# Reshaping a nanobody against a DUF1330 protein

The starting design is a nanobody that sets all three CDR loops and part of its framework against a DUF1330 domain-containing protein from Paenibacillus. Every structure and binding outcome here is predicted by computer, not measured.

Target: MSAYVIFIREHSHDPEELRIYSQKAPGGLAGHPVTPLAVYGTHEVIEGPAIEGAAILEFPSIEAAKVWYYSPAYQDAVQHRLRGGTYRGIIVEGVSAAASE

Starting nanobody: QVQLQESGGGLVQAGGSLRLSCTTSGFTISLYELSWFRQAPGEEREFVGRIYGDDGSTRYADSVKGRFTISRDNAKNTFYLQMNSLKTEDTAVYYCAAFSPKRRRKYWGQGTQVTVSS

Co-folded model of the target and the binder:
Amino acid sequence: MSAYVIFIREHSHDPEELRIYSQKAPGGLAGHPVTPLAVYGTHEVIEGPAIEGAAILEFPSIEAAKVWYYSPAYQDAVQHRLRGGTYRGIIVEGVSAAASE
Amino acid sequence: QVQLQESGGGLVQAGGSLRLSCTTSGFTISLYELSWFRQAPGEEREFVGRIYGDDGSTRYADSVKGRFTISRDNAKNTFYLQMNSLKTEDTAVYYCAAFSPKRRRKYWGQGTQVTVSS
Repeated sequence: MSAYVIFIREHSHDPEELRIYSQKAPGGLAGHPVTPLAVYGTHEVIEGPAIEGAAILEFPSIEAAKVWYYSPAYQDAVQHRLRGGTYRGIIVEGVSAAASE
Repeated sequence: QVQLQESGGGLVQAGGSLRLSCTTSGFTISLYELSWFRQAPGEEREFVGRIYGDDGSTRYADSVKGRFTISRDNAKNTFYLQMNSLKTEDTAVYYCAAFSPKRRRKYWGQGTQVTVSS
């Protein structure tokens, strides 16, 4: 089952830390089976409080997503994201691609 | 339960000084990164300064470098923001925050008002 990592940036507080994150985060993806689906592109809030943006990353499984998230390279980068802003982050299991009909 | 409470805000004249305190409970402050942020009316909350847990190193926003100093007293579970040479643009609500890299958790105080008059 595919898995999706969703980050919602609610507020930015420290732009320098977010800049450092943006420099380090691509290196943390290296060697992981990730497909970026959305990366803080244009968004519209249709329900609930305002946000600054969202990112969606696809992995082949929840385990692959966790291997990436907890990897030493990403954990070094993520400290800068969490210092720099307020986020919500989740890993959610996707539906199967319909292989039978 | 983790708690942070700011104190020491008030009205001060431009060029003056003020010291803010953040009293904490529910955690060992030497294990956390301790920060000050501020928010002026109609503005987003912005970074002011940080003291890192283990080595005590500090970082400040460019707008406050040389004027503001962060310190901590681990025995009192309290950390401070010394604000010198205050300017009217320093007027804001000041928030203390604590961040645990290992727990990936940030905790906020309730804020204290600082008003710098000309």

Numbering runs sequentially along each chain, without an antibody scheme. The binder's Arg50 and Arg59 pair with target Asp14 and Glu17, while its Glu33 pairs with target Arg83. CDR3 covers target Leu82, and the framework meets target His13. Each design mutates the reference, the best nanobody so far.

## Design 1

What does p.Glu33Gln + p.Arg50Glu + p.Lys106Val do? Glu33 and Arg50 form the salt bridges just described, and Lys106 hydrogen-bonds to the backbone of target Leu82 and Arg83.

The predicted effect is negative, and no reliable pose emerges. Glu50 would probably repel the target's acidic pair.

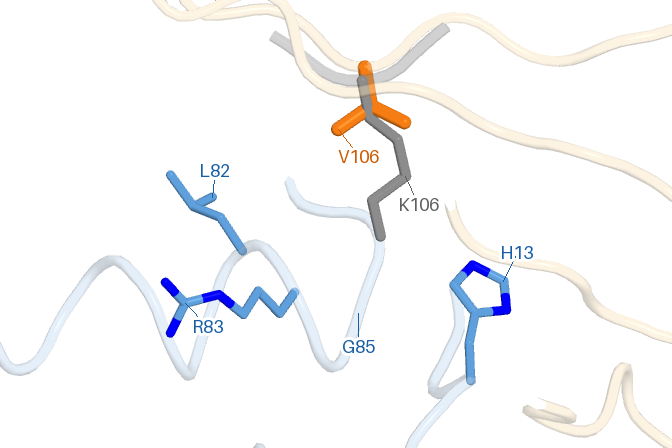
Mutation p.Lys106Val (old side chain gray, new orange) with target Leu82 and Arg83 (blue). Here and below, any dashes link polar atoms that lie close in one sampled model; a bond that most other predictions lack is treated as absent in the text.

## Design 2

How does p.Tyr52Asp + p.Arg104Ile fare? Tyr52 hydrogen-bonds to target Glu17; Arg104 bonds to target Gln75 and lies against Tyr69 and Leu82.

It is inferior by the score, with uncertain placement. Asp52 may repel target Glu17, and isoleucine's side chain cannot hydrogen-bond.

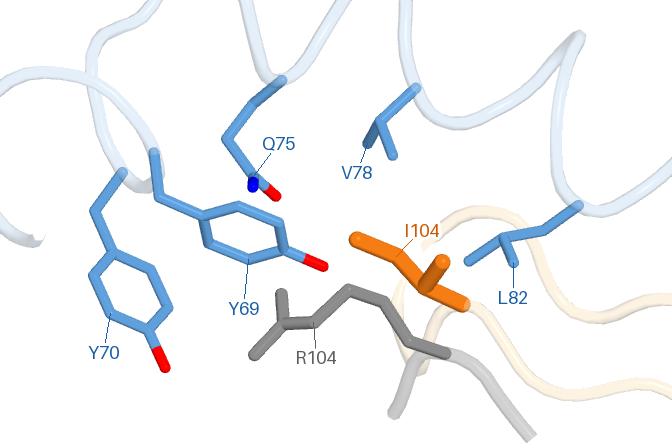
Mutation p.Arg104Ile with target Tyr69, Gln75 and Leu82.

## Design 3

What about p.Pro101Gln + p.Arg104Trp? Pro101 only grazes target Gln79, while Arg104 rests on target Tyr69 and Leu82.

The pair is predicted to weaken binding and leaves the pose unresolved. A rigid ring may substitute poorly for flexible arginine.

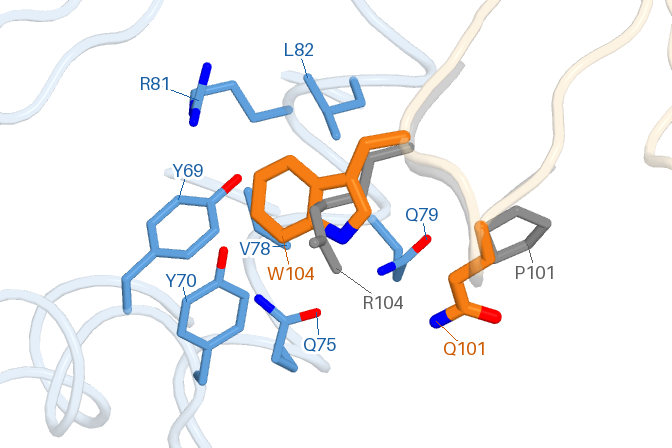
Mutations p.Pro101Gln + p.Arg104Trp with target Tyr69, Gln79 and Leu82.

## Design 4

What follows from p.Arg50Tyr + p.Arg59Asn + p.Pro101Tyr? Both arginines pair with target Asp14 and Glu17; Pro101 skims target Gln79.

This nanobody is predicted to bind more weakly, without a dependable pose. Losing both positive charges opposite the acids is a plausible cause.

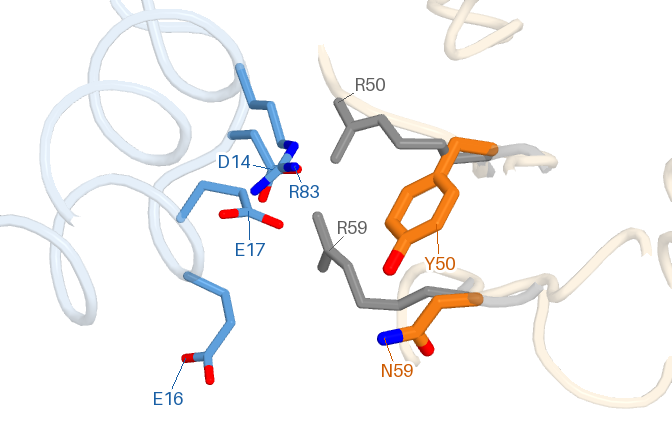
Mutations p.Arg50Tyr + p.Arg59Asn with target Asp14 and Glu17.

## Design 5

How does p.Glu33Asp + p.Pro101Ser + p.Arg104Ala compare? Glu33 meets target Arg83, Pro101 brushes Gln79, and Arg104 reaches the target's Tyr69, Gln75 and Leu82.

By the score it is inferior, and its position is unclear. Three smaller side chains may leave too little contact.

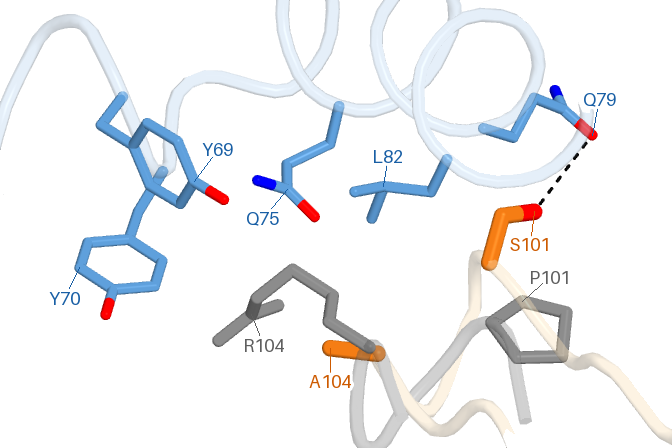
Mutations p.Pro101Ser + p.Arg104Ala with target Tyr69, Gln79 and Leu82.

## Design 6

What happens with p.Pro101Leu + p.Lys106His? Pro101 hardly reaches target Gln79, and Lys106 bonds to the target backbone at Leu82 and Arg83.

The predicted effect is positive, making this the reference. Leu101 now rests against target Gln79, His106 leans on target Arg83, and binder Arg104 gains a hydrogen bond to target Tyr69. Leucine's longer reach may improve the fit, though neither mutation is tested alone.

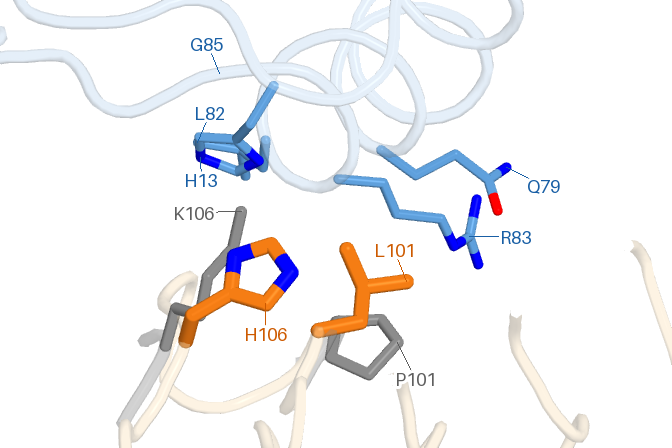
Mutations p.Pro101Leu + p.Lys106His with target Gln79 and Arg83.

## Design 7

Where does p.Glu33Asp + p.Leu101Pro + p.His106Arg lead? Glu33 and His106 contact target Arg83, and Leu101 covers target Gln79.

It is far inferior by the score, with no trustworthy pose. Proline probably gives up packing, while Arg106 may repel target Arg83.

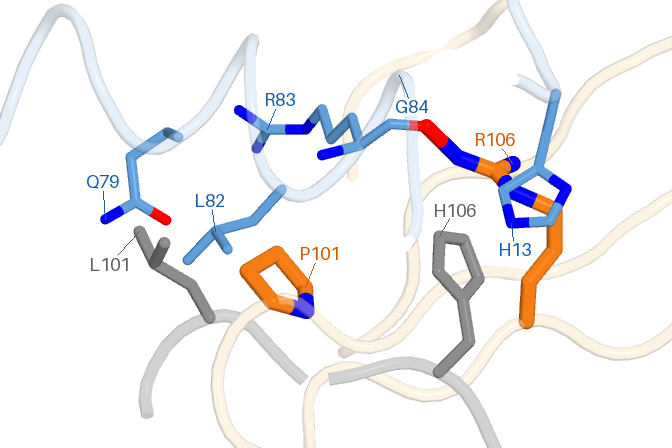
Mutations p.Leu101Pro + p.His106Arg with target Gln79 and Arg83.

## Design 8

What comes of p.Phe99Tyr + p.Leu101Tyr + p.Arg104Leu? Phe99 lies on target Leu82 and Arg83, Leu101 on Gln79, and Arg104 hydrogen-bonds to target Tyr69 and Gln75.

Binding is predicted to weaken greatly, and placement is uncertain. The tyrosines may crowd the target helix, and leucine lacks arginine's polar tip.

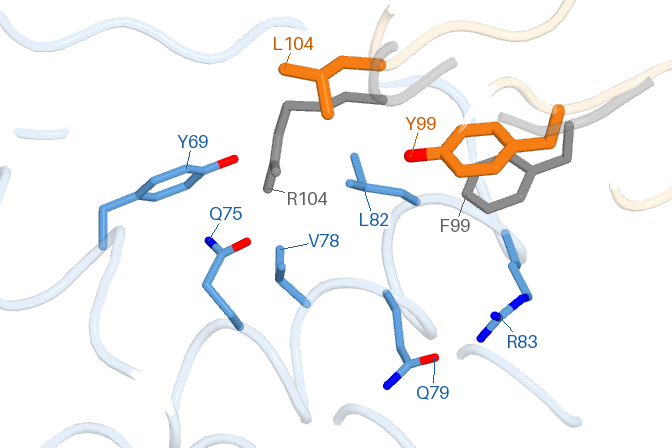
Mutations p.Phe99Tyr + p.Arg104Leu with target Tyr69, Leu82 and Arg83.

## Design 9

And p.Glu33Tyr + p.Phe99Met? Both original residues press against target Arg83, Glu33 also forming a salt bridge.

The predicted effect is strongly negative, with no settled pose. Target Arg83 would lose both a countercharge and a neighboring ring, a likely cost.

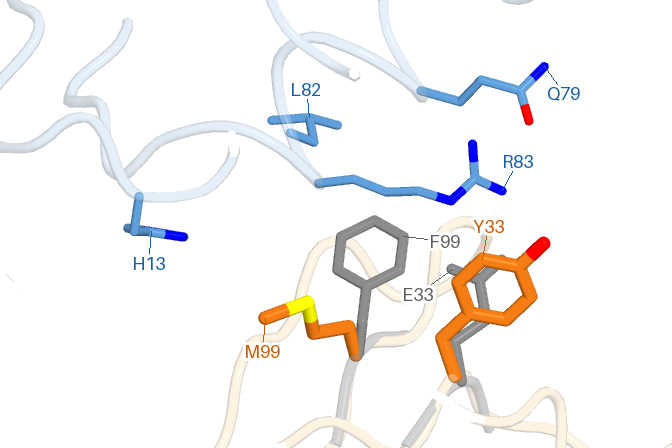
Mutations p.Glu33Tyr + p.Phe99Met with target Leu82 and Arg83.

## Design 10

How does p.Leu31Lys + p.Glu33Asp + p.Lys102Glu fare? Glu33 pairs with target Arg83; Leu31 and Lys102 make no consistent target contact.

This design is predicted to bind much more tightly and becomes the reference. Asp33 keeps the bridge to target Arg83, binder Asp54 adds another, and binder Tyr52 settles against target Glu17 and Arg83. Binder Glu44 no longer sits near the like-charged target Glu52. Binder Phe47 loses its backbone bond to target His13, and binder Arg59 its bridge to target Glu17.

The shorter acid may draw the target's arginine toward CDR2. However, Asp33 also appears in inferior designs 5 and 7, and Lys31 and Glu102, still without steady contacts, could act indirectly.

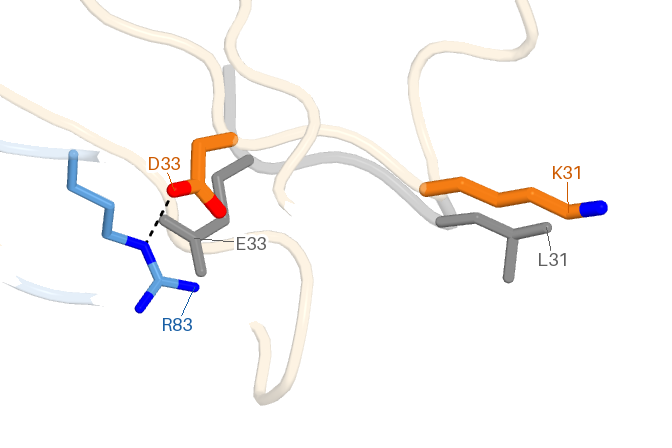
Mutations p.Leu31Lys + p.Glu33Asp with target Arg83.

## Design 11

What does p.Tyr52Glu + p.Phe99Leu + p.Arg104Trp do? Tyr52 and Phe99 both touch target Arg83, and Arg104 bonds to target Tyr69.

The result is far inferior by the score and cannot be placed reliably. Two rings leave target Arg83, and Glu52 may repel target Glu17.

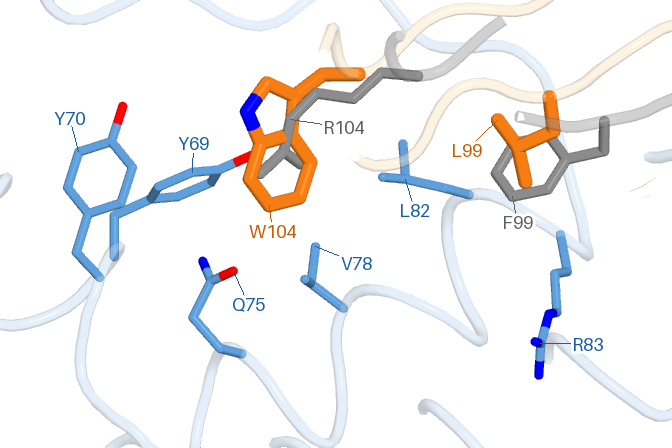
Mutations p.Phe99Leu + p.Arg104Trp with target Tyr69, Leu82 and Arg83.

## Design 12

What about p.Asp33Trp + p.Arg59Tyr + p.Phe99Gln? Asp33 and Phe99 engage target Arg83; Arg59 pairs with target Asp14 and touches Glu16.

Much weaker binding is predicted, with no clear pose. Removing charged partners from both patches probably contributes.

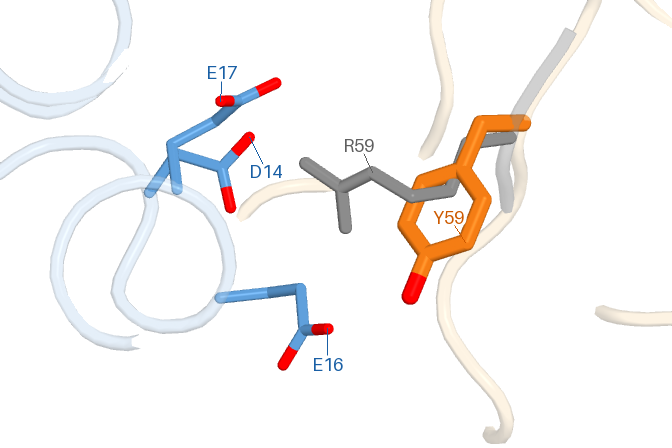
Mutation p.Arg59Tyr with target Asp14, Glu16 and Glu17.

## Design 13

How does p.Arg104Ala + p.His106Tyr compare? Arg104 contacts target Tyr69 and Leu82; His106 touches target His13 and Arg83 and bonds to Leu82's backbone.

The score is essentially unchanged, so the reference stays. Ala104 still touches target Leu82, while Tyr106 keeps histidine's packing and bonds to target Arg83's backbone instead. Either the bond to target Tyr69 is dispensable or Tyr106 compensates.

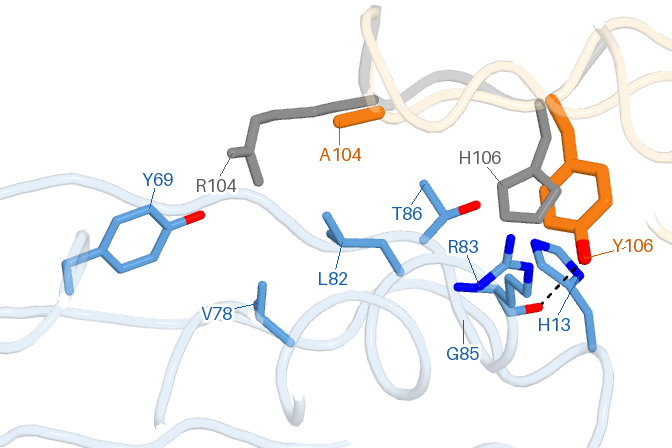
Mutations p.Arg104Ala + p.His106Tyr with target His13, Leu82 and Arg83.

## Design 14

What follows from p.Asp33Glu + p.Tyr52Lys + p.His106Phe? All three original residues contact target Arg83.

The predicted effect is strongly negative. The nanobody docks differently: Glu33 pairs with target Lys66, Phe106 meets target Lys66 and Val67, and Lys52 has no lasting partner. Repulsion between Lys52 and target Arg83 may disfavor the earlier site.

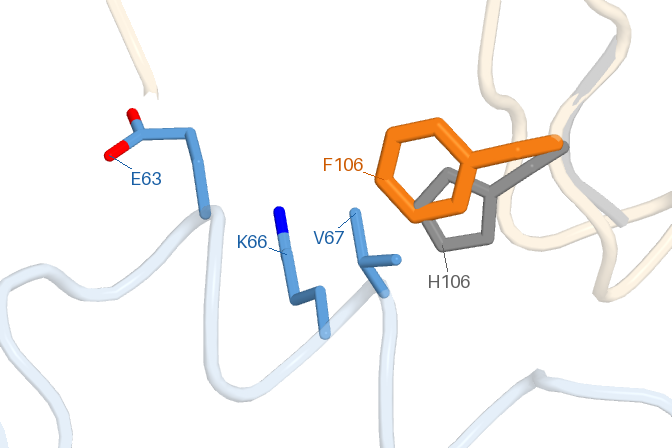
Mutation p.His106Phe with target Lys66 and Val67.

## Design 15

Where does p.Tyr52Glu + p.Asp54Ser + p.Phe99Gln lead? Tyr52 and Phe99 lie against target Arg83, which Asp54 salt-bridges.

These mutations are predicted to weaken binding sharply, leaving the pose in doubt. They probably dismantle much of that arginine's surroundings.

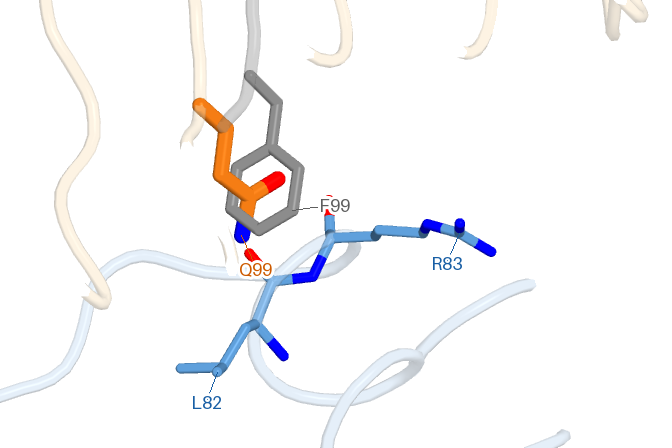
Mutation p.Phe99Gln with target Leu82 and Arg83.

## Design 16

What happens with p.Phe99Trp + p.His106Ile? Both original residues engage target Leu82 and Arg83.

By the score this is far inferior, with no convincing placement. Tryptophan may be too bulky, and isoleucine lacks histidine's polar ring.

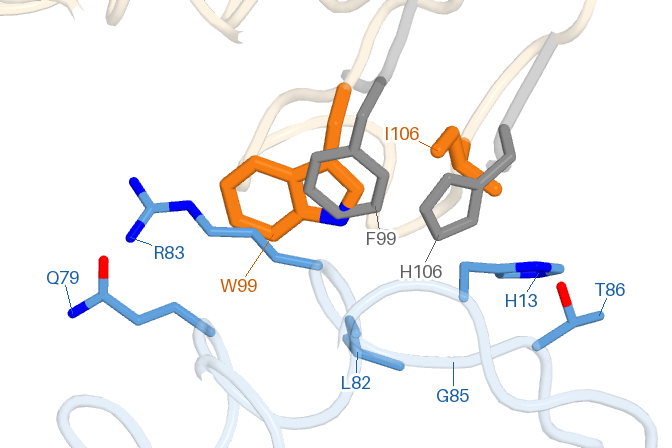
Mutations p.Phe99Trp + p.His106Ile with target His13, Leu82 and Arg83.

## Design 17

And p.Lys31Ser + p.Leu101Pro + p.His106Gln? Lys31 has no regular partner, Leu101 covers target Gln79, and His106 contacts target His13, Leu82 and Arg83.

The design is predicted to bind more weakly. Ser31 stays free, and Pro101 and Gln106 merely brush the target. Binder Phe99 reaches target Gln79, but target Arg83 loses its packing with binder Asp33 and its bridge to Asp54. A looser CDR3 may unsettle the neighboring loops.

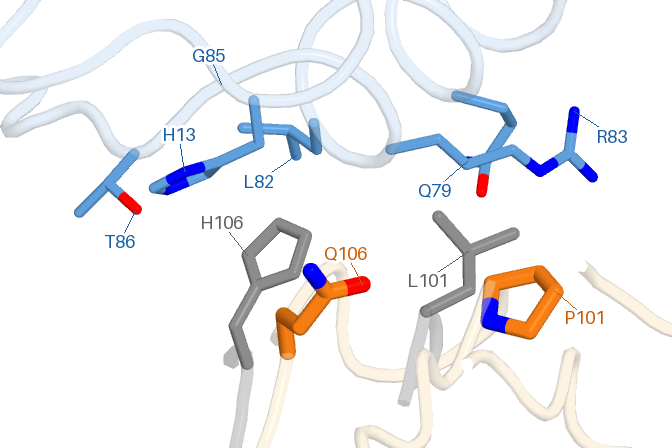
Mutations p.Leu101Pro + p.His106Gln with target Gln79, Leu82 and Arg83.

## Design 18

What comes of p.Arg59Pro + p.Leu101Gly? Arg59 pairs with target Asp14, and Leu101 lies on target Gln79.

A large negative effect is predicted, and the pose is undetermined. Proline removes a charge and may distort the strand; glycine offers no side chain for packing.

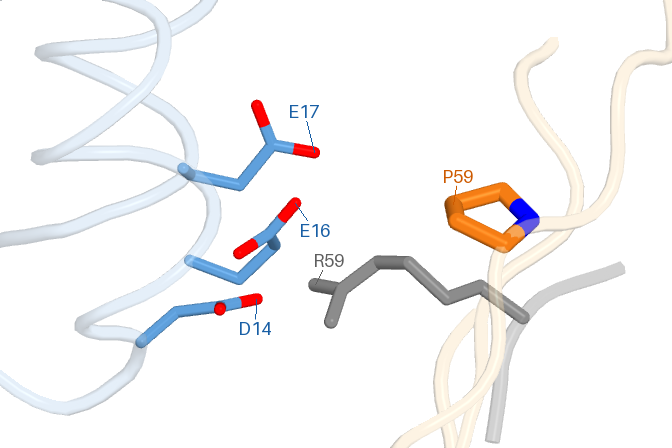
Mutation p.Arg59Pro with target Asp14, Glu16 and Glu17.

## Design 19

How does p.Leu101Pro + p.Arg104Ala fare? Leu101 meets target Gln79, while Arg104 contacts target Tyr69 and Leu82.

It is predicted to bind far more weakly. Pro101 only skims target Gln79 and Arg83, and Ala104 scarcely reaches target Leu82. Alanine's tolerance in design 13 may therefore depend on binder Leu101, Tyr106 or both.

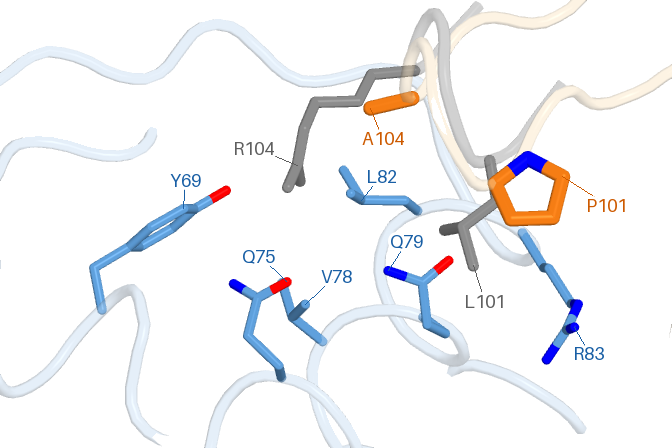
Mutations p.Leu101Pro + p.Arg104Ala with target Tyr69, Gln79 and Leu82.

## What does this target want from a binder?

Design 10 is best overall, far superior to the start by the score, with a moderately confident predicted interface. It carries p.Leu31Lys + p.Glu33Asp + p.Pro101Leu + p.Lys102Glu + p.Lys106His.

Final nanobody: QVQLQESGGGLVQAGGSLRLSCTTSGFTISKYDLSWFRQAPGEEREFVGRIYGDDGSTRYADSVKGRFTISRDNAKNTFYLQMNSLKTEDTAVYYCAAFSLERRRHYWGQGTQVTVSS

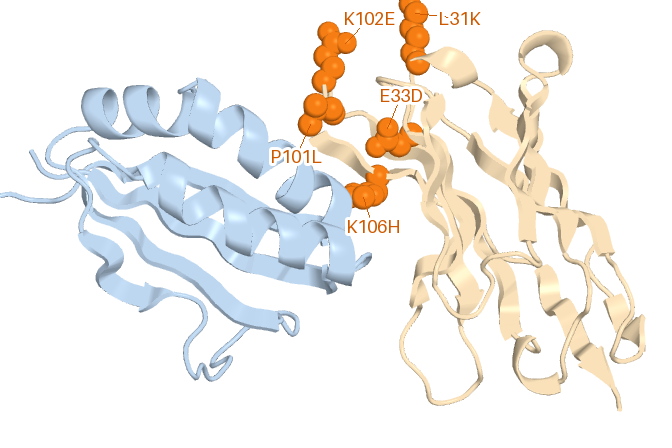
The final complex, target pale blue and binder pale orange, with mutated side chains as orange spheres.

The predictions favor surrounding target Arg83 with binder acids, Asp33 and Asp54, and rings, Tyr52 and Phe99. They also favor positive charges at binder positions 50 and 59, facing the target's Asp14 and Glu17 patch. In CDR3, they prefer leucine at 101 against target Gln79 and a hydrogen-bonding ring at 106 beside target His13. Binder Arg104 suits target Tyr69 and Leu82, though it is replaceable in one setting.

Because mutations always come in groups, these individual roles remain inferences. The predictions argue against acids at binder positions 50 or 52, neutralizing 33 or 59, replacing Phe99, and proline or glycine at 101.